The target was the bacterial FAD assembly factor SdhE.

Target sequence: MATADCAEDAYTKDALLDASLFGKLRWRCRRGMLENDFFLERFFHQYAATLTVRQAECLQELMALADSDLLDVFLGRVKIGNVDPAMDRADMHALLALLQPKPETRP

Starting binder: SEEERRLIEEMIEALELFFEEYGQEAQDIVEAVVMRYARESSREDKLKMIRFAKKVLAHTSSETVKRFLRRVIRLLEADYAASQ

Predicted structure:
């Protein structure tokens, strides 16, 4: 009978992303569209030291969106759940809060 | 063309939004991204980037965006010259 592998996966996902995997993720997330690459580069620059495996997996899911949908989500023009209901999750919302413009604080 | 004009206007709006929301940080990041594109581009595509940047410069009324574009165009031209 299989043990609870899901509990181990949840624990591992909160671990910091290995530096080698961070470099691969950053390269893979390049869109070639300035607007989207602005938000992604700002994110990688600001959060490199604290990126978790969970955040990396969420970010990879976002990369499946078309450029126009991704930009609308980054700009807050649409909610992620309206673009893809499967992404309407707490971990995705937390990641998007780091990517999106802040109302009054600038880094 | 009409399609090109729309692209230019959208670029101006994006730059104005980024610079208004993020100030100097946005200028530094956009410059870094643009220069990465240029470094990875063929000589012909580097010229296309320079031409497009000049068209955007000619259409914007924002002094902040104009100043940024003049700087980026100089950097792109230097990169193009060095690629010969």
């Amino acid at each position: 009978m299989a043990t609870a592998d899901c509990a181990e996966d949840a624990y591992t996902k909160d671990a910091l992303l290995d530096a080698s995997l961070f470099g691969k993720l950053r390269w893979r997330c390049r869109r070639g569209m300035l607007e989207n690459d602005f938000f992604l580069e700002r994110f990688f620059h600001q959060y490199a030291a604290t990126l978790t495996v969970r955040q990396a997996e969420c970010l990879q899911e976002l990369m499946a969106l078309a450029d126009s949908d991704l930009l609308d989500v980054f700009l807050g023009r649409v909610k992620i759940g309206n673009v893809d209901p499967a992404m309407d999750r707490a971990d995705m919302h937390a990641l998007l809060a780091l990517l999106q413009p802040k109302p009054e604080t600038r880094p | 063309s009409e399609e090109e004009r729309r692209l230019i206007e959208e670029m101006i709006e994006a730059l104005e939004l980024f610079f208004e929301e993020y100030g100097q940080e946005a200028q530094d990041i956009v410059e870094a991204v643009v220069m990465r594109y240029a470094r990875e581009s063929s000589r012909e595509d580097k010229l296309k980037m320079i031409r497009f940047a000049k068209k955007v410069l000619a259409h914007t009324s924002s002094e902040t965006v104009k100043r940024f574009l003049r700087r980026v165009i100089r950097l792109l031209e230097a990169d193009y010259a060095a690629s010969q």

Every structure here was predicted, and every judgment of binding was computed from those structures rather than measured.

The first design carried L7R+E10N in the binder's helix 1, where L7 had no steady hold on the target and E10 only grazed target E35. With the pair installed, the binder was predicted to be far superior and became the running best. N10 lay against target L71 and hydrogen-bonded to target R77, while R7 just brushed target E35. Binder M11 also gained target E35 and F38, though some other packing was lost. The contacts point toward the short, neutral asparagine, but neither mutation was tested alone.

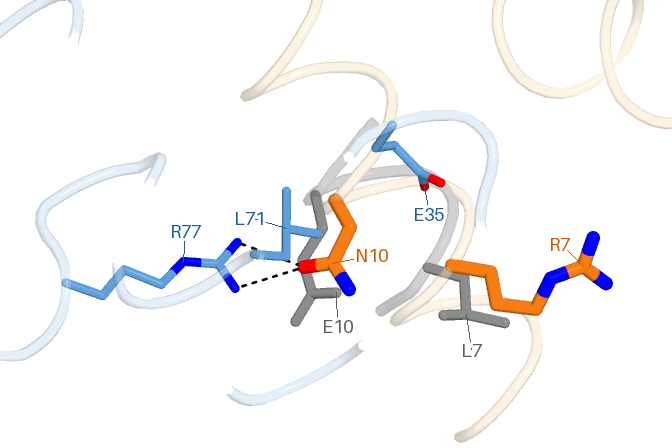
L7R+E10N near target E35, L71 and R77, with the old binder laid onto the new pose, old side chains gray, new ones orange and target residues blue. Here and below, any dashes link polar atoms that lie close in one sampled model; only those that persist from model to model count as bonds in the text.

N10G+E13Q+I29A changed that asparagine, along with E13, which touched target L75 and paired with target R77, and I29 in helix 2, which rested on target E41 and R42. The predicted effect was strongly unfavorable. Q13 still hydrogen-bonded to target R77, but G10 hardly reached target L71 and A29 made no steady contact. Trimming two contacting side chains together probably cost too much.

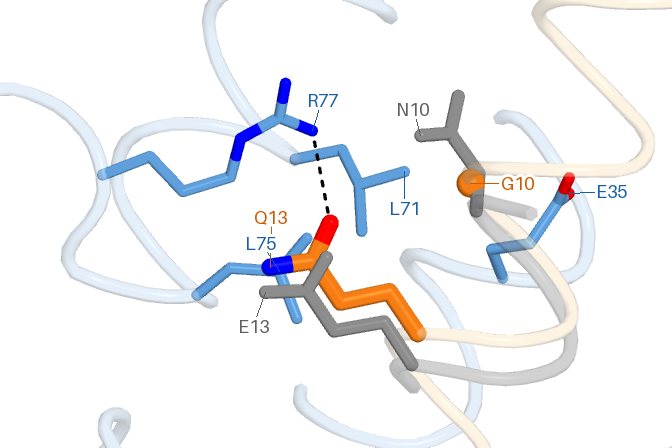
N10G and E13Q beside target E35, L71, L75 and R77.

F18L replaced a helix 1 ring that sat against target F38, F39 and R42. Relative to the running best, modelled affinity rose, and the mutation was kept. L18 held both phenylalanines and touched target P101, while binder A14 gained target F39 and helix 2 reached target H45. A smaller hydrophobic side chain may have let both helices settle more snugly.

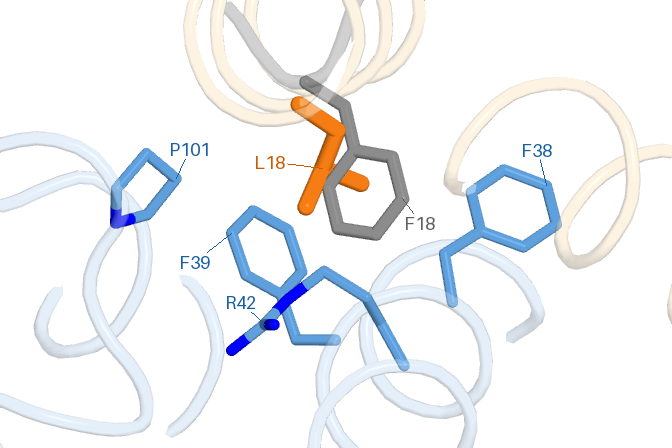
F18L among target F38, F39, R42 and P101.

V34I enlarged a helix 2 valine that leaned on target F38. According to the model, it likely had no effect on binding, and it was not kept. I34 met the same ring, so the extra carbon apparently added little.

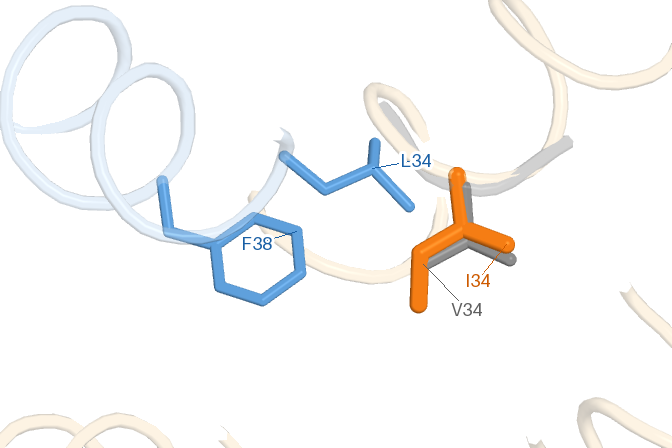
V34I next to target L34 and F38.

R7M+V34I+Y37K combined that mutation with changes to R7, salt-bridged to target E35, and to Y37 in helix 2, which touched target L34 and hydrogen-bonded to target D37 and the target R31 backbone. With these in place, the binder plausibly bound better in the prediction, and it became the running best. M7 only skimmed target E35, which now took a hydrogen bond from the binder's M11 backbone. K37 kept target L34, I34 kept target F38, and binder V33 gained target D37. V34I alone had been neutral, which suggests the other two mattered, but their shares could not be separated.

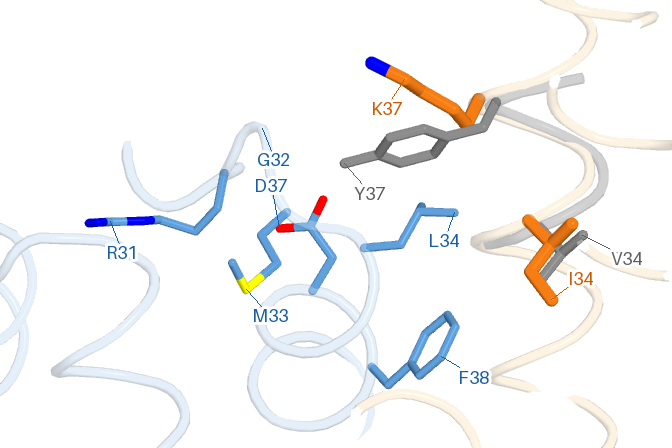
V34I and Y37K with target R31, L34, D37 and F38.

A14R replaced a helix 1 alanine tucked against target E35 and F39. The resulting binder was predicted to be far inferior. R14 formed a salt bridge with target E35, but the binder shifted, losing N10's contacts and the M11 backbone hydrogen bond. There was probably too little room for arginine, however suitable its charge.

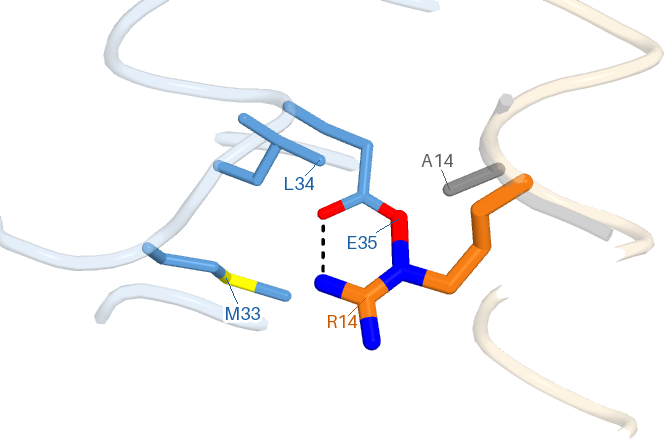
A14R near target M33, L34 and E35, with the old binder laid onto the new pose.

E2P changed a residue at the start of helix 1 with no steady target contact. The computed effect was negligible, and E2 stayed. P2 made no lasting contact either, and a helix's first turn usually tolerates proline.

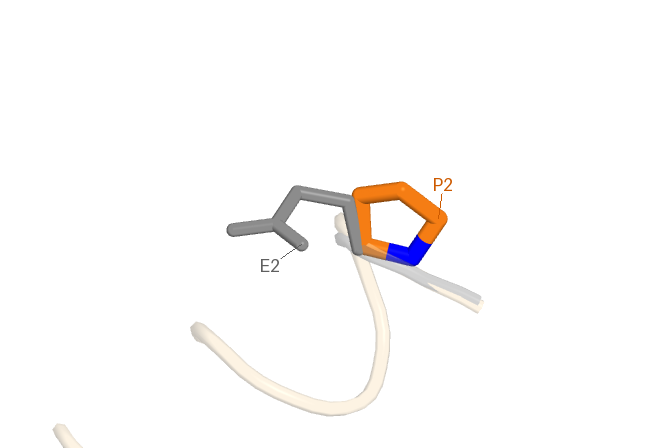
E2P, with no target residue close enough to be drawn.

E25P+V30A fell in helix 2, where E25 hydrogen-bonded to target H45 and V30 touched target F38. Predicted affinity was neither clearly raised nor lowered, and the running best stood. P25 let go of the histidine, while A30 still reached the phenylalanine. The hydrogen bond therefore seemed dispensable, at least in this pairing.

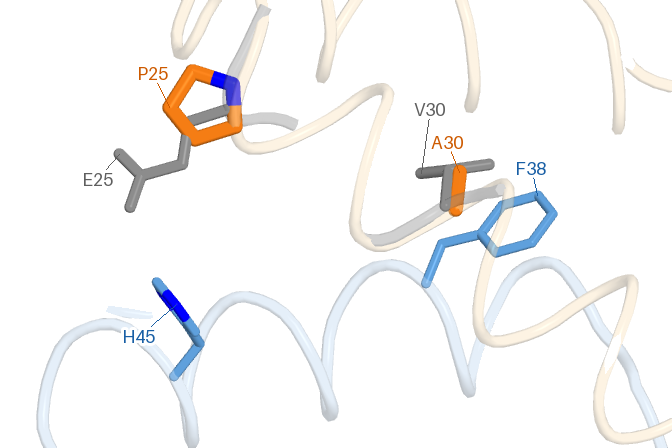
E25P+V30A with target F38 and H45.

L17R altered the helix 1 leucine lying against target L75, P101 and K102. By the model's account, it likely diminished binding greatly. R17 paired with target E35 but came near the like charge of target R77, and the pose moved, again at the expense of N10's contacts and the M11 backbone bond. A charged side chain apparently could not replace leucine on this largely nonpolar patch.

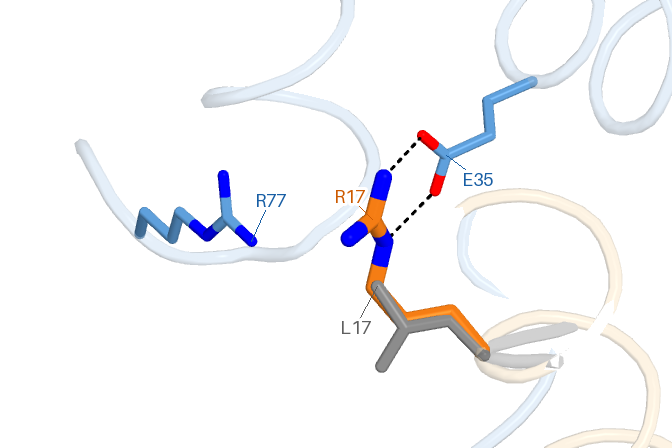
L17R with target E35 and R77, the old binder laid onto the new pose.

N10E+A14H+V30F changed the binder residues touching target L71 and R77, target E35 and F39, and target F38, respectively. As modelled, this design plausibly bound far worse. In a shifted pose, E10 had no stable partner, H14 hydrogen-bonded to target E35, and F30 spread over target L34, E35 and F38. Crowding at binder position 14 would echo A14R, although any of the three could have contributed.

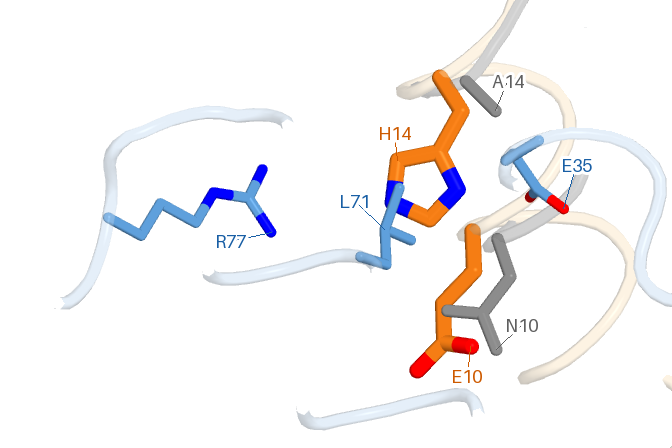
N10E and A14H near target E35, L71 and R77, with the old binder laid onto the new pose.

E13Q, now alone, neutralized the glutamate that touched target L75 and formed a salt bridge with target R77. With it installed, the binder was predicted to be about equivalent, and E13 was retained. Q13 kept the leucine contact and hydrogen-bonded to the arginine, so a neutral polar partner seemed sufficient.

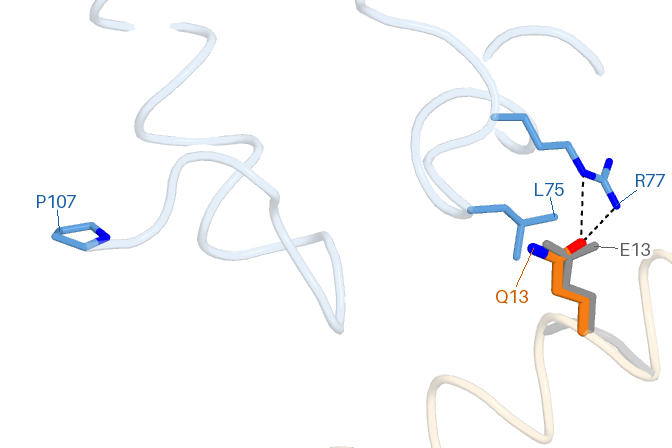
E13Q beside target L75, R77 and P107.

V30L+K37L put leucines at the helix 2 positions resting on target F38 and L34, respectively. The prediction was strongly unfavorable. L30 touched both of those residues, L37 only grazed target R30, and the binder slid, giving up N10's contacts and the M11 backbone bond. Extra bulk at position 30 may have displaced it, though losing the lysine could also have mattered.

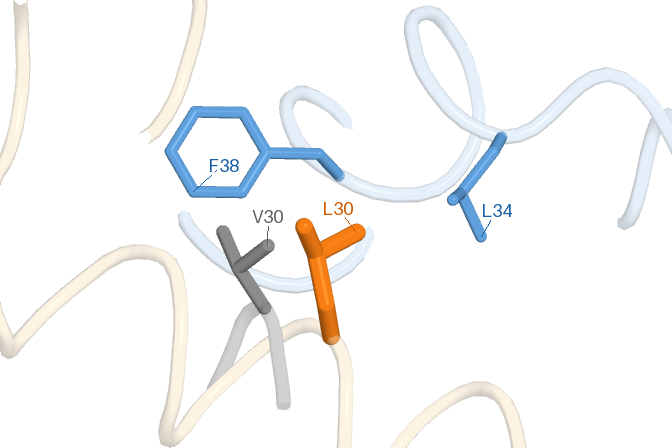
V30L against target L34 and F38.

M11R+E25N+V30F replaced M11, which lay across target E35 and F38, together with E25 on target H45 and V30 on target F38. Against the running best, computed affinity fell sharply. R11 formed a salt bridge with target E35 but traded target F38 for L34, N25 lost its contact, and F30 stayed on target F38. Binder A14, L17 and Y22 each lost some packing. Since position 25 had tolerated proline, the charge at 11 or the bulk at 30 seemed the likelier cause.

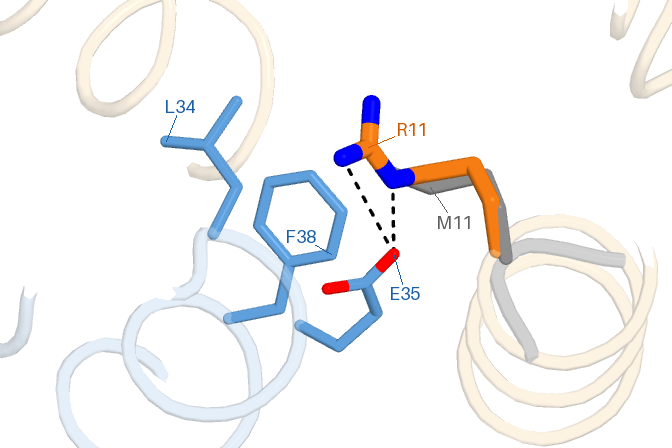
M11R with target L34, E35 and F38.

L17Y+R36A changed the leucine on target L75, P101 and K102, and a helix 2 arginine that paired with target E41 while lying against the similarly charged target R30. The model suggested that binding was likely diminished. Y17 kept target L75 and P101 but not K102, and A36 had no steady contact. The lost salt bridge or a poorer fit of the ring could explain it.

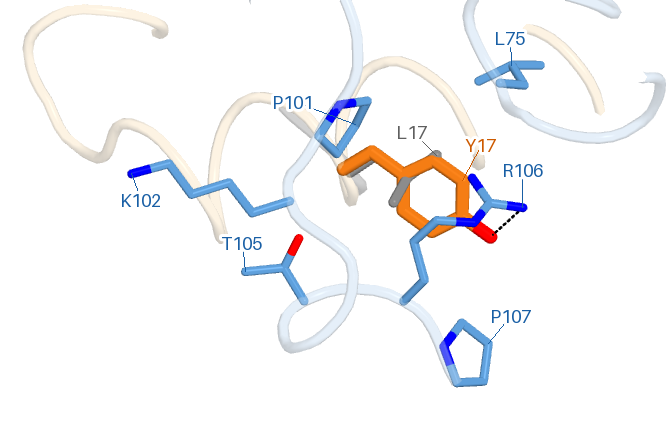
L17Y near target L75, P101 and K102.

R36H+K37Y exchanged that same arginine and the neighboring lysine, which touched target L34. With both in place, the modelled binder plausibly bound worse. H36 hydrogen-bonded to target R30 and Y37 to target D37, but the salt bridge to target E41 disappeared, as did binder E40's bridge to target R30 and the M11 backbone bond. The new hydrogen bonds apparently did not repay those losses.

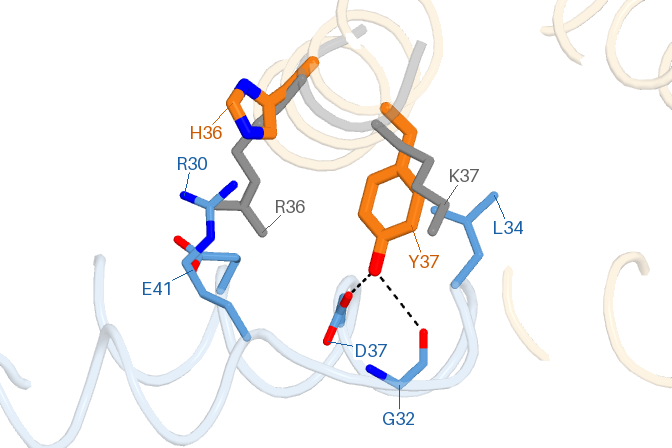
R36H+K37Y with target R30, L34, D37 and E41.

L18Y put a ring where leucine sat against target F38 and F39. This binder was predicted to be inferior. Y18 kept both contacts, added target R42 and hydrogen-bonded to the target F38 backbone, yet binder A14 lost target F39 and binder L17 lost target L75. As with phenylalanine, the larger side chain probably held its neighbors off the surface.

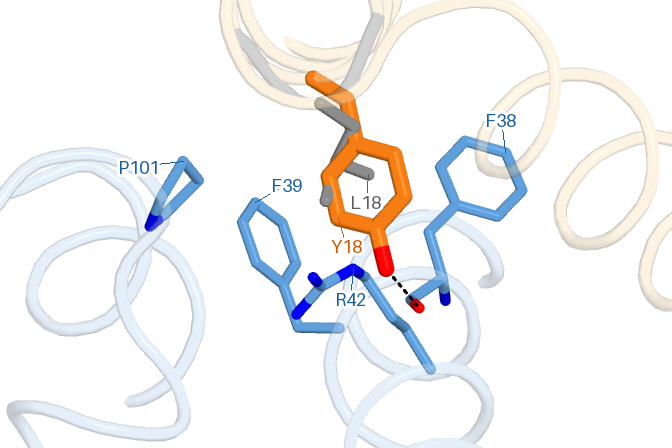
L18Y among target F38, F39, R42 and P101.

A14I+E21Q changed the alanine on target E35 and F39, and a helix 1 glutamate alongside target P101 and K102. The computed effect was unfavorable. I14 additionally reached target L71 and L75, while Q21 kept only target P101. Binder N10 lost target L71, binder L15 lost target F38, and the M11 backbone bond broke. Crowding at position 14 again seemed likely, though E21Q was never isolated.

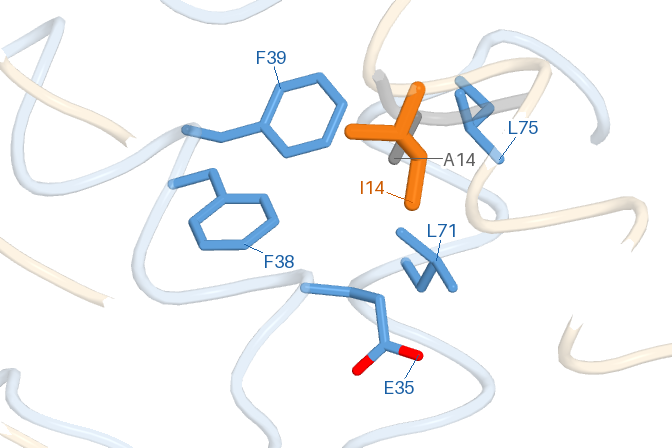
A14I amid target E35, F38, F39, L71 and L75.

The best design overall was the one produced by R7M+V34I+Y37K. It differed from the start by L7M+E10N+F18L+V34I+Y37K and was predicted to bind far better, with a confidently modelled interface.

Final binder: SEEERRMIENMIEALELLFEEYGQEAQDIVEAVIMRKARESSREDKLKMIRFAKKVLAHTSSETVKRFLRRVIRLLEADYAASQ

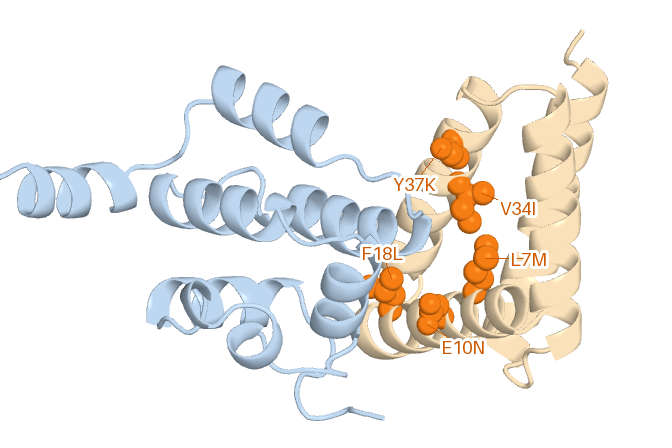
The whole final complex, with the target pale blue, the binder pale orange and the side chains that differ from the start as orange spheres.

The predictions favored a binder that covered target F38 and F39 with modestly sized nonpolar side chains: M11, A14, L15 and L18 from helix 1, and V30, V33 and valine or isoleucine at 34 from helix 2. Leucine did better than either aromatic residue at 18, and also suited position 17, against target L75 and P101. Around that core, the favored designs faced target R77 with asparagine at 10 and glutamate or glutamine at 13. They also paired R36 with target E41 and E40 with target R30, and laid K37 on target L34. Binder positions 2 and 25 appeared permissive.

The predictions argued against anything larger than alanine at 14 or valine at 30, against arginine at 11 or 17, and against giving up R36, although the evidence at 11, 30 and 36 came only from combined mutations. A new salt bridge to target E35 never made up for disturbing the close modelled fit of helix 1.